# Editing a minibinder against an antitoxin domain protein

The target is the antitoxin Xre/MbcA/ParS-like toxin-binding domain-containing protein from Pseudomonadota.

Target sequence: MQKMNLEDRIALTRAVVGLLDSWGVGAAGQIALLALPAGTRPGAVRQFRQNTAFPESEQVMERIEHLIGIADALRTSYPRNAHMGNIWMNRTNHRFDDRTPLAAMLEDGLGGIIAVRTHLDCAYDWYISGSDGASR

Starting binder sequence: RRRIRRKLEKFRGRAKNVFKEIMEVAEEANDDDGNEEEEEEIKEQIKNAIILLQLMLLMYLFLRKKAEEEQ

A model of the two together, with the target as the first chain:
Amino acid sequence: MQKMNLEDRIALTRAVVGLLDSWGVGAAGQIALLALPAGTRPGAVRQFRQNTAFPESEQVMERIEHLIGIADALRTSYPRNAHMGNIWMNRTNHRFDDRTPLAAMLEDGLGGIIAVRTHLDCAYDWYISGSDGASR
Amino acid sequence: RRRIRRKLEKFRGRAKNVFKEIMEVAEEANDDDGNEEEEEEIKEQIKNAIILLQLMLLMYLFLRKKAEEEQ
């Protein structure tokens, strides 16, 4: 069974690159955030932005899932104000050792991405903490 | 670990909220008072919301196909 057809994979790739472009992430940063294979050249990001799917691995898909969560949390925190979300992403923050949240994600890999998402979801996690029945 | 069905419901709910935001912003554009800076900001809001909606829908598709493989 094929996971996604090629058309959908290309659409996903372009949308991911578009999201990271909106955060001001350069090609090397995008490669790092997505955990793309070590041989991936920065020039490949231009191709991903146009009409080329990046490798669909579980690691890459996990990164995308968390990045979507961050994007949605920013939208919720700064309703109808993506500009403020971008400022937050690029402003130094005491919670990340006086690094920008973006720098924390680039430097700390998956752990940094999860930390940023967890920080943004703090109030939201409060509202959904029993949603899976884990209140057991 | 996590149930695929609960991830699917979560993404569906998130996508619905983003879609509502797109519709609300589009309605504000129809009531436009003609400010060029305001129009540009509205276009940017819609663009960013559409990207996020597309990501959510495509991730939903991926998770759904993954769940079908596990049968």

All structures and outcomes here are computed predictions, and binding has not been measured.

## Trial 1: F62Y

What does F62Y, in the binder's second helix, do to the starting design?

Result: Predicted affinity increases. Tyrosine keeps phenylalanine's packing against target M4, E56 and M61 and adds K3. A ring with a polar tip plausibly suits this mix of greasy and charged neighbours. Elsewhere, binder E41 gains a hydrogen bond to target H83, and binder E44 and Q45 meet target A82. This design becomes the baseline.

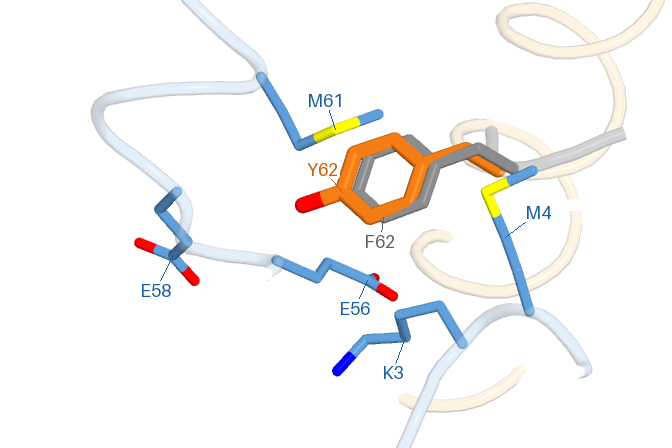
F62Y near target K3, M4, E56, E58 and M61, with the old side chain gray, the new one orange and target residues blue. In every panel, a dashed line is a polar contact in that particular model; only those that persist from model to model count as bonds in the text.

## Trial 2: N17S, V18A, Q45T

How do N17S and V18A in the first helix fare with Q45T in the second?

Result: Predicted affinity decreases, so the baseline stays. Binder S17 gains a hydrogen bond to target R75, which A18 still touches. At position 45, threonine loses glutamine's hydrogen bond to the target R80 backbone and its contact with A82. Shorter reach may matter, though no edit is isolated.

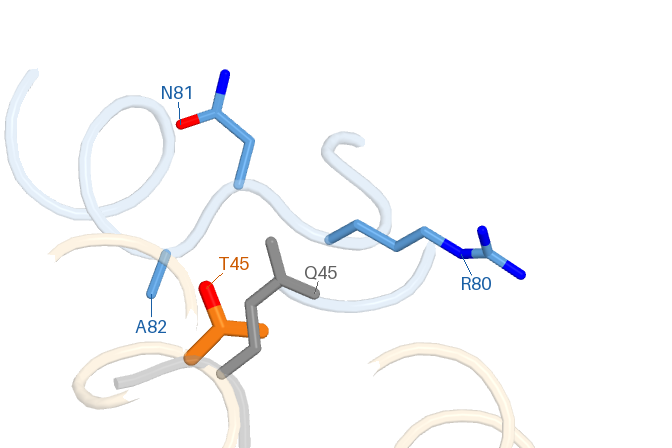
Q45T beside target R80, N81 and A82.

## Trial 3: E41Q, Q45Y, L52M

What follows from E41Q, Q45Y and L52M, all in the second helix?

Result: Predicted affinity decreases sharply, and the edits are dropped. Binder Q41 loses the hydrogen bond to target H83, and Y45 loses the one to the target R80 backbone. Binder M52 adds target I68 to leucine's contacts with A71 and D72, but extra packing apparently cannot rescue the combination.

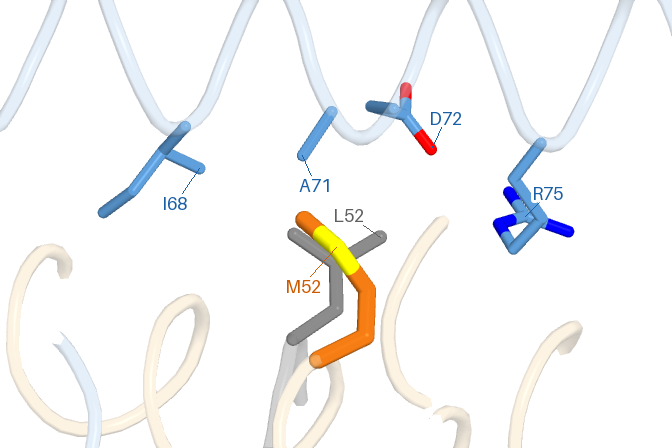
L52M near target I68, A71, D72 and R75.

## Trial 4: V18A

What does V18A do alone?

Result: There is a large decrease in predicted affinity, so valine stays. Binder V18 rests against target R75, whereas alanine only grazes it, suggesting that valine's bulk supports the arginine side chain. The contacts do not establish why trial 2, which includes this edit, suffers less.

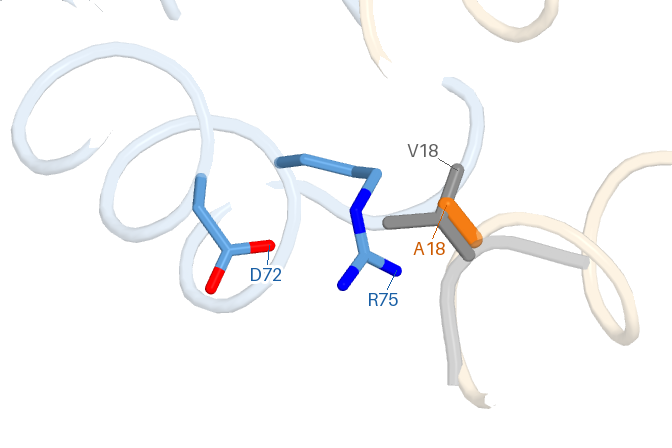
V18A beside target D72 and R75.

## Trial 5: N17Q, E21S, L55Q

How does the baseline respond to N17Q, E21S and L55Q?

Result: Predicted affinity decreases greatly, and the set is discarded. The binder cannot be placed reliably, so its new contacts are unknown. In the baseline, E21 forms a salt bridge with target R75, and second-helix L55 sits among target A15, V16, L19 and I68. Losing the charge pair or burying a polar amide could each be costly.

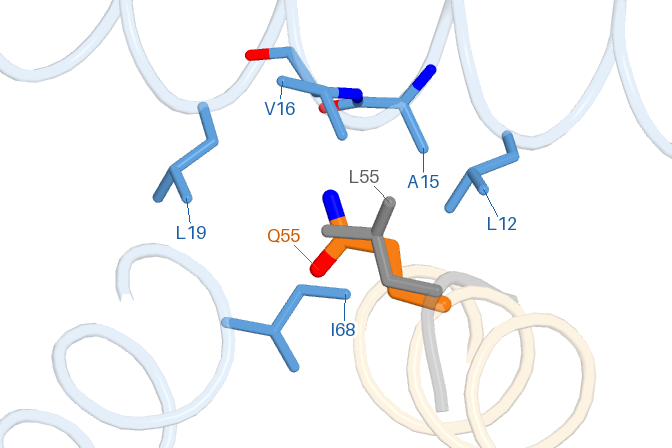
L55Q with target L12, A15, V16, L19 and I68.

## Trial 6: L58M, L61A, E69D

What happens with L58M, L61A and E69D, toward the end of the second helix?

Result: Predicted affinity decreases, leaving the baseline in place. Binder M58 keeps target A11 and L12 but loses M4 and D8, while binder A61 gives up a faint contact with target D8. Binder D69 trades a salt bridge with target K3 for a hydrogen bond to the Q2 backbone. Either the thinner packing or that trade could contribute.

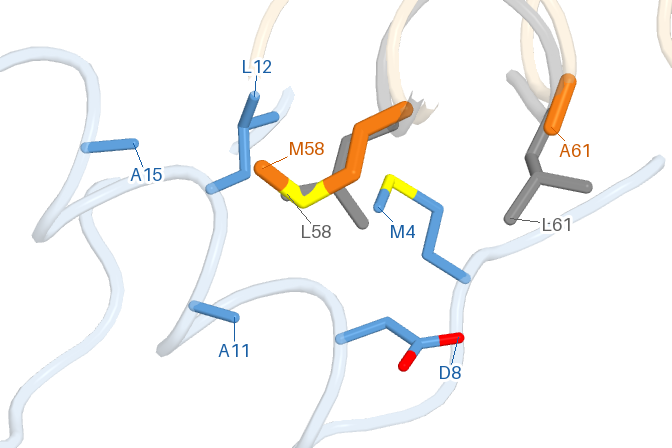
L58M and L61A near target M4, D8, A11, L12 and A15.

## Trial 7: N17Y

How does an aromatic ring, introduced by N17Y, affect the design?

Result: The edit decreases predicted affinity and is not kept. Binder N17 brushes target R75, while tyrosine finds no lasting partner. Binder R14 gains a hydrogen bond to target T76, but binder V18 and E41 lose target R75 and H83, respectively, so the cost may be indirect.

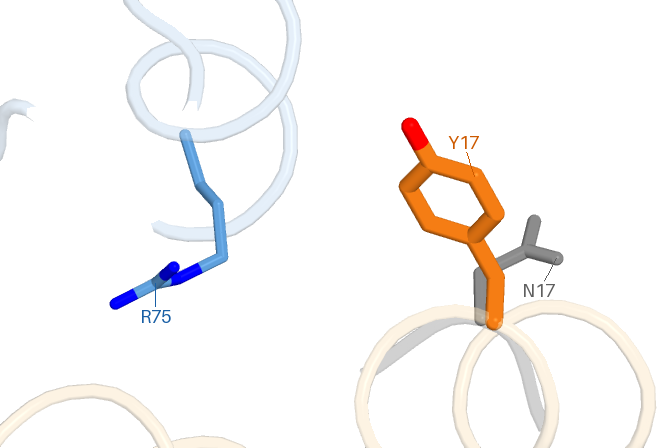
N17Y beside target R75.

## Trial 8: E24Y, Q54L, L58V

What comes of combining first-helix E24Y with second-helix Q54L and L58V?

Result: A steep decrease in predicted affinity rules out the set. Binder Y24 touches target R80 but cannot form glutamate's salt bridge, and L54 only skims target A11 and A15. Binder V58 retains just target L12, suggesting that valine is too short to cover leucine's patch.

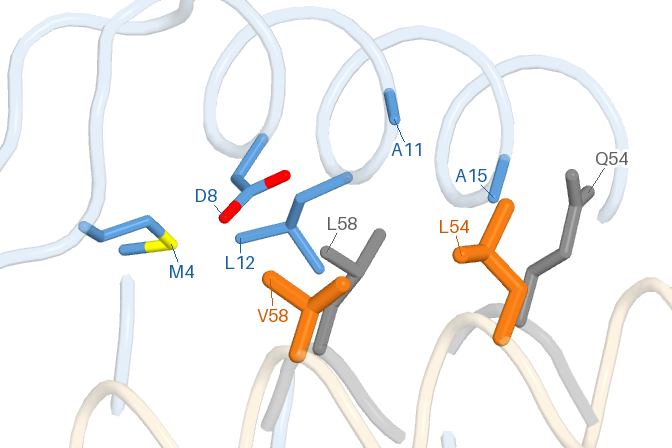
L58V and Q54L near target M4, D8, A11, L12 and A15.

## Trial 9: E41I, I51R

What is the effect of E41I and I51R in the second helix?

Result: Predicted affinity is about unchanged, and the baseline stands. Binder R51 covers target A15, G18 and L19 as isoleucine does, probably using its hydrocarbon stem. Binder I41 loses the hydrogen bond to target H83, so that bond is either dispensable or offset here.

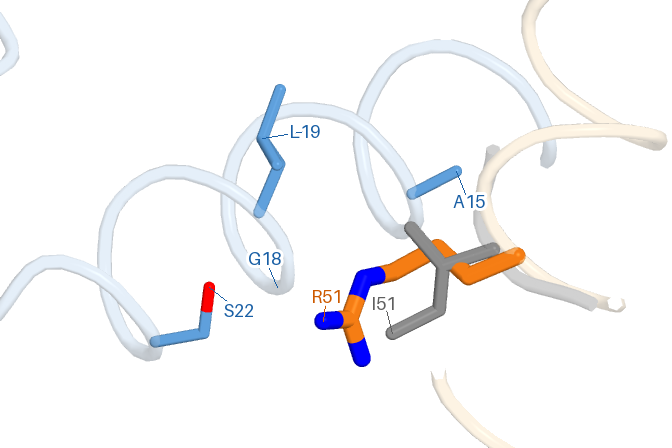
I51R near target A15, G18, L19 and S22.

## Trial 10: E41A, E44Q, L55F

Where do E41A, E44Q and L55F take the design?

Result: Predicted affinity decreases sharply, and none is kept. No dependable binding arrangement emerges. The edits alter the binder's partners for target H83, A82 and the hydrophobic patch around V16. Together with trial 5, this hints that position 55 needs leucine's shape as well as its greasiness, although neither trial isolates it.

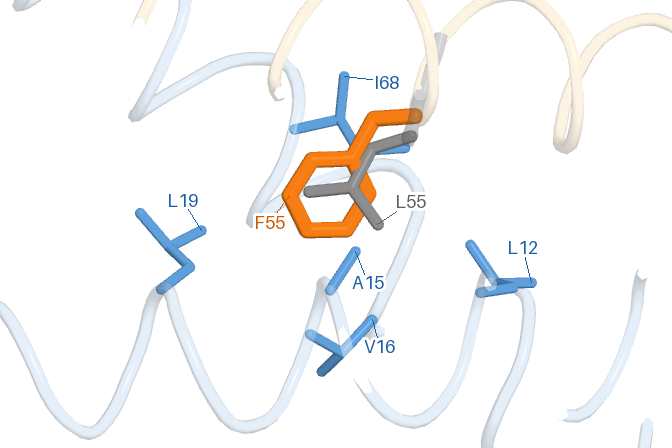
L55F with target L12, A15, V16, L19 and I68.

## Trial 11: E28Q, L52F

How does first-helix E28Q fare alongside L52F?

Result: The pair greatly decreases predicted affinity and is dropped. Neutral Q28 loses the binder's salt bridge from this position to target R80. Binder F52 adds target I68 and R75, while binder V18 and E21 lose their packing against R75. The ring may be displacing useful contacts.

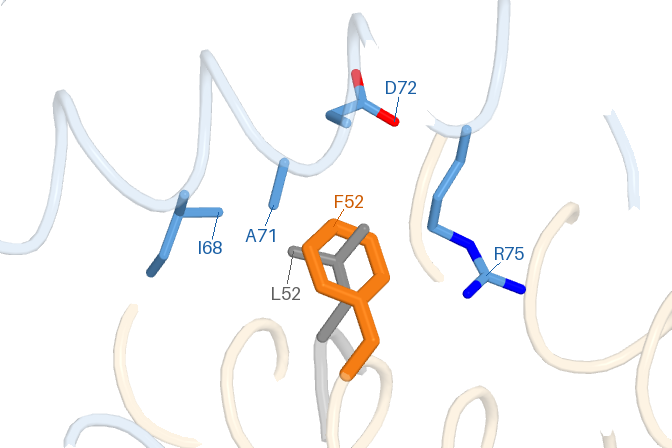
L52F near target I68, A71, D72 and R75.

## Trial 12: E24F, L52F, L58Q

What if L52F comes with E24F and L58Q instead?

Result: Again predicted affinity decreases greatly, and the baseline holds. Binder F52 reaches target R75 as V18 and E21 lose their packing there. Salt bridges from binder positions 24 and 7 to target R80 and E65 disappear. Binder Q58 loses target A11 and puts a polar group by L12, another possible cost.

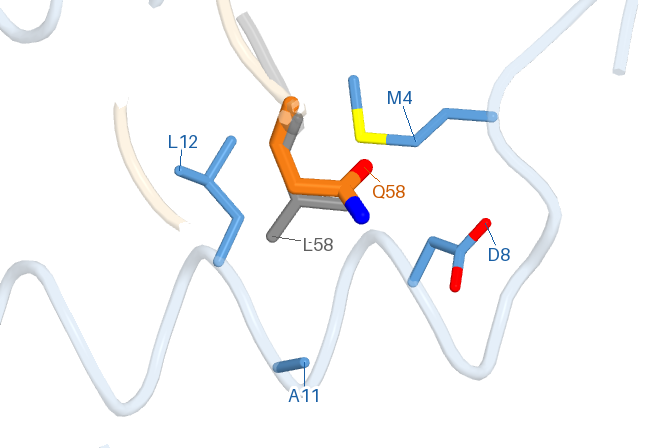
L58Q near target M4, D8, A11 and L12.

## Trial 13: F11L, A15I

What do F11L and A15I do in the binder's first helix?

Result: Predicted affinity increases, and both edits enter the baseline. Binder L11 gives up phenylalanine's packing against target E65 and I68, and binder position 15 has no stable target contact before or after. The contacts do not explain the gain; better packing between the binder's helices is one possibility.

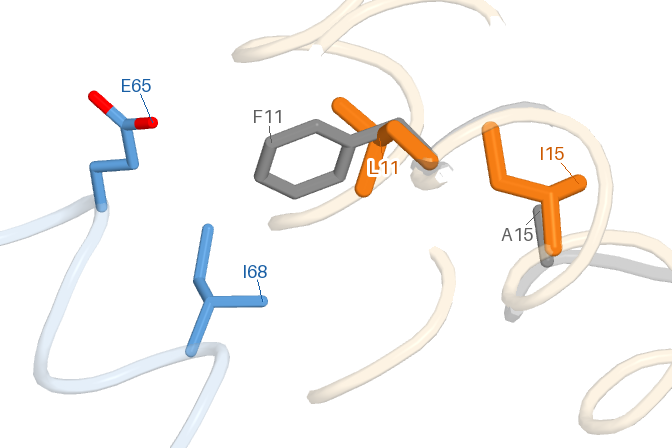
F11L and A15I with target E65 and I68.

## Trial 14: I51R

What does I51R do by itself on this baseline?

Result: Predicted affinity holds roughly steady, so isoleucine remains. Arginine preserves the packing against target A15, G18 and L19 and adds a hydrogen bond to S22. Such a bond may yield little because it replaces bonds to water.

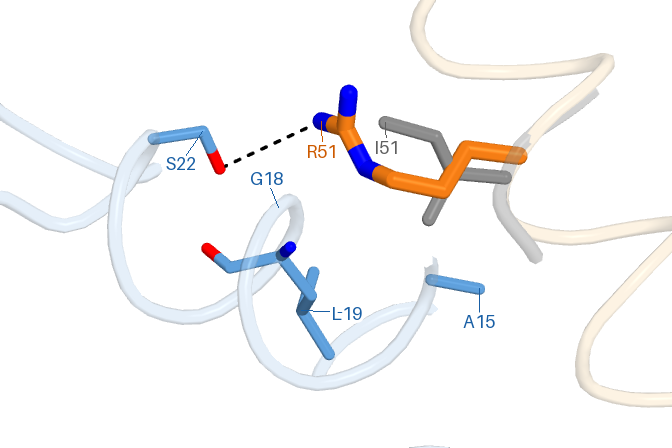
I51R beside target A15, G18, L19 and S22.

## Trial 15: E38Q

Does removing a second-helix charge through E38Q matter?

Result: Predicted affinity stays about the same, and the edit is left out. Neither side chain makes lasting contact with the target, which fits the lack of effect.

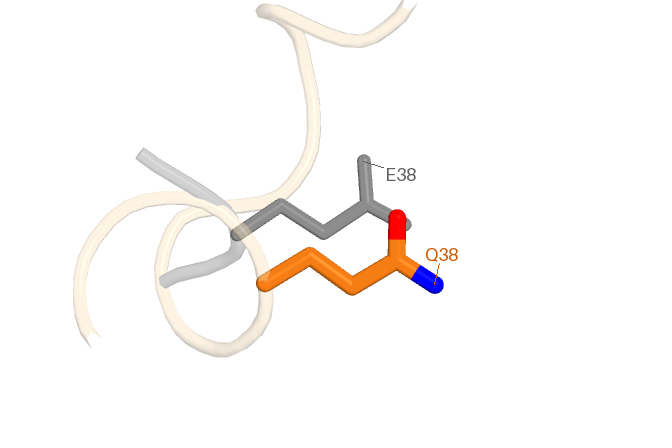
E38Q, with no target residue close enough to draw.

## Trial 16: N17S, E44A, I51R

How do N17S, E44A and I51R behave together?

Result: The combination increases predicted affinity and becomes the baseline. Binder S17 turns a glancing contact with target R75 into a hydrogen bond, and R51 bonds to target S22. Binder A44 mostly releases target A82, whose backbone gains a hydrogen bond with binder E41. No single edit earns the credit: I51R alone is neutral, and N17S also appears in the unfavorable trial 2.

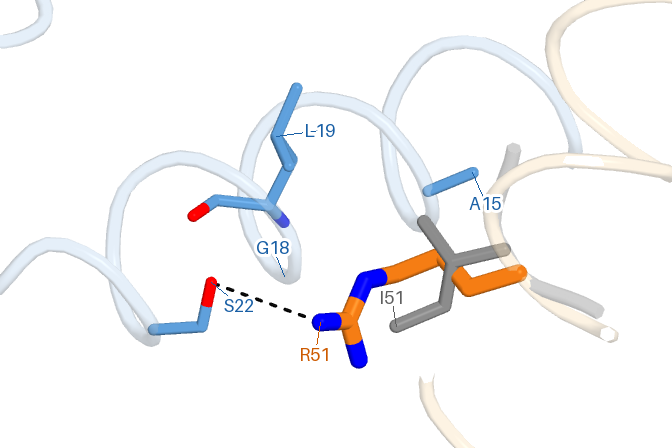
I51R with target A15, G18, L19 and S22.

## Trial 17: R1Y, V18A, Y62K

What happens when R1Y, at the binder's N-terminus, joins V18A and Y62K?

Result: Predicted affinity decreases steeply, so the edits are discarded. Binder position 1 stays clear of the target. Binder A18 still meets target R75, and K62 still meets target M4 and M61, but binder E41 and R51 lose their bonds to target A82 and S22. V18A is suspect from trial 4, and lysine may cover the methionines less well than a ring.

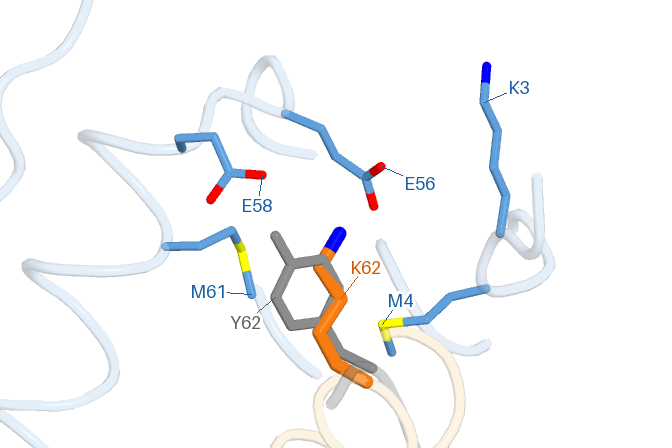
Y62K near target K3, M4, E56, E58 and M61.

## Trial 18: R3Y, L58V, Y62N

What results from first-helix R3Y with L58V and Y62N?

Result: Predicted affinity shows a large decrease, and the baseline is retained. Binder Y3 loses a marginal contact with target Y127. Binder V58 loses target D8 and A11, while N62 loses target M61. The smaller side chains probably leave this end of the interface underpacked.

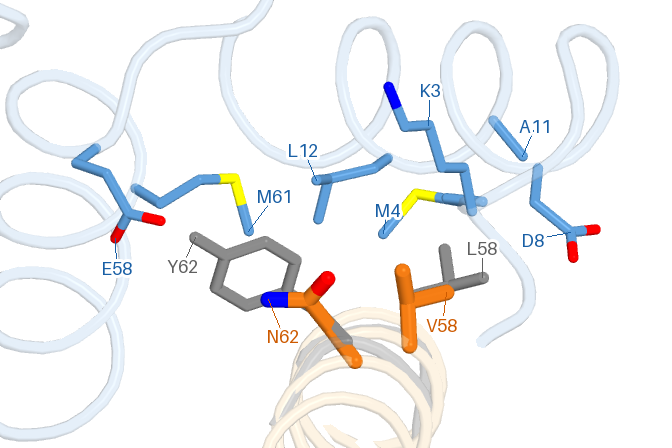
L58V and Y62N near target M4, D8, A11, L12 and M61.

## The best design

The trial 16 design is best overall, carrying F11L, A15I, N17S, E44A, I51R and F62Y. Its predicted affinity is far above the start's, and its interface is modelled with confidence.

Final sequence: RRRIRRKLEKLRGRIKSVFKEIMEVAEEANDDDGNEEEEEEIKAQIKNAIRLLQLMLLMYLYLRKKAEEEQ

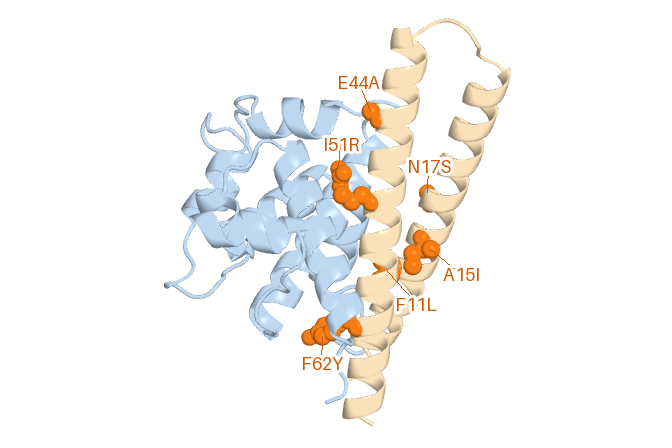
The final complex, with the target pale blue, the binder pale orange and side chains that differ from the start as orange spheres.

## What this target wants from a binder

The predictions favor a hydrophobic second-helix face, with binder L52, L55, M56, L58 and M59 covering the target helices around A15 and I68. Leucine appears preferable at 52, 55 and 58, although every replacement comes with other edits. At binder position 62, tyrosine improves on phenylalanine beside target M4 and M61.

Around that core, they favor binder V18 against target R75 and complementary charges: binder E21 with target R75, binder E24 and E28 with target R80, and the unedited binder K7, R14 and K66 with target E65, D72 and E58. Binder Q45 reaches the target R80 backbone, and S17, A44 and R51 are favored as a group. So are binder L11 and I15 as a pair, despite making no stable target contact.

The predictions argue against alanine at binder position 18 and tyrosine at 17. Less directly, they disfavor shortening the core leucines, making them polar or aromatic, removing the ring at 62, replacing Q45, or neutralizing the glutamates facing the target's arginines.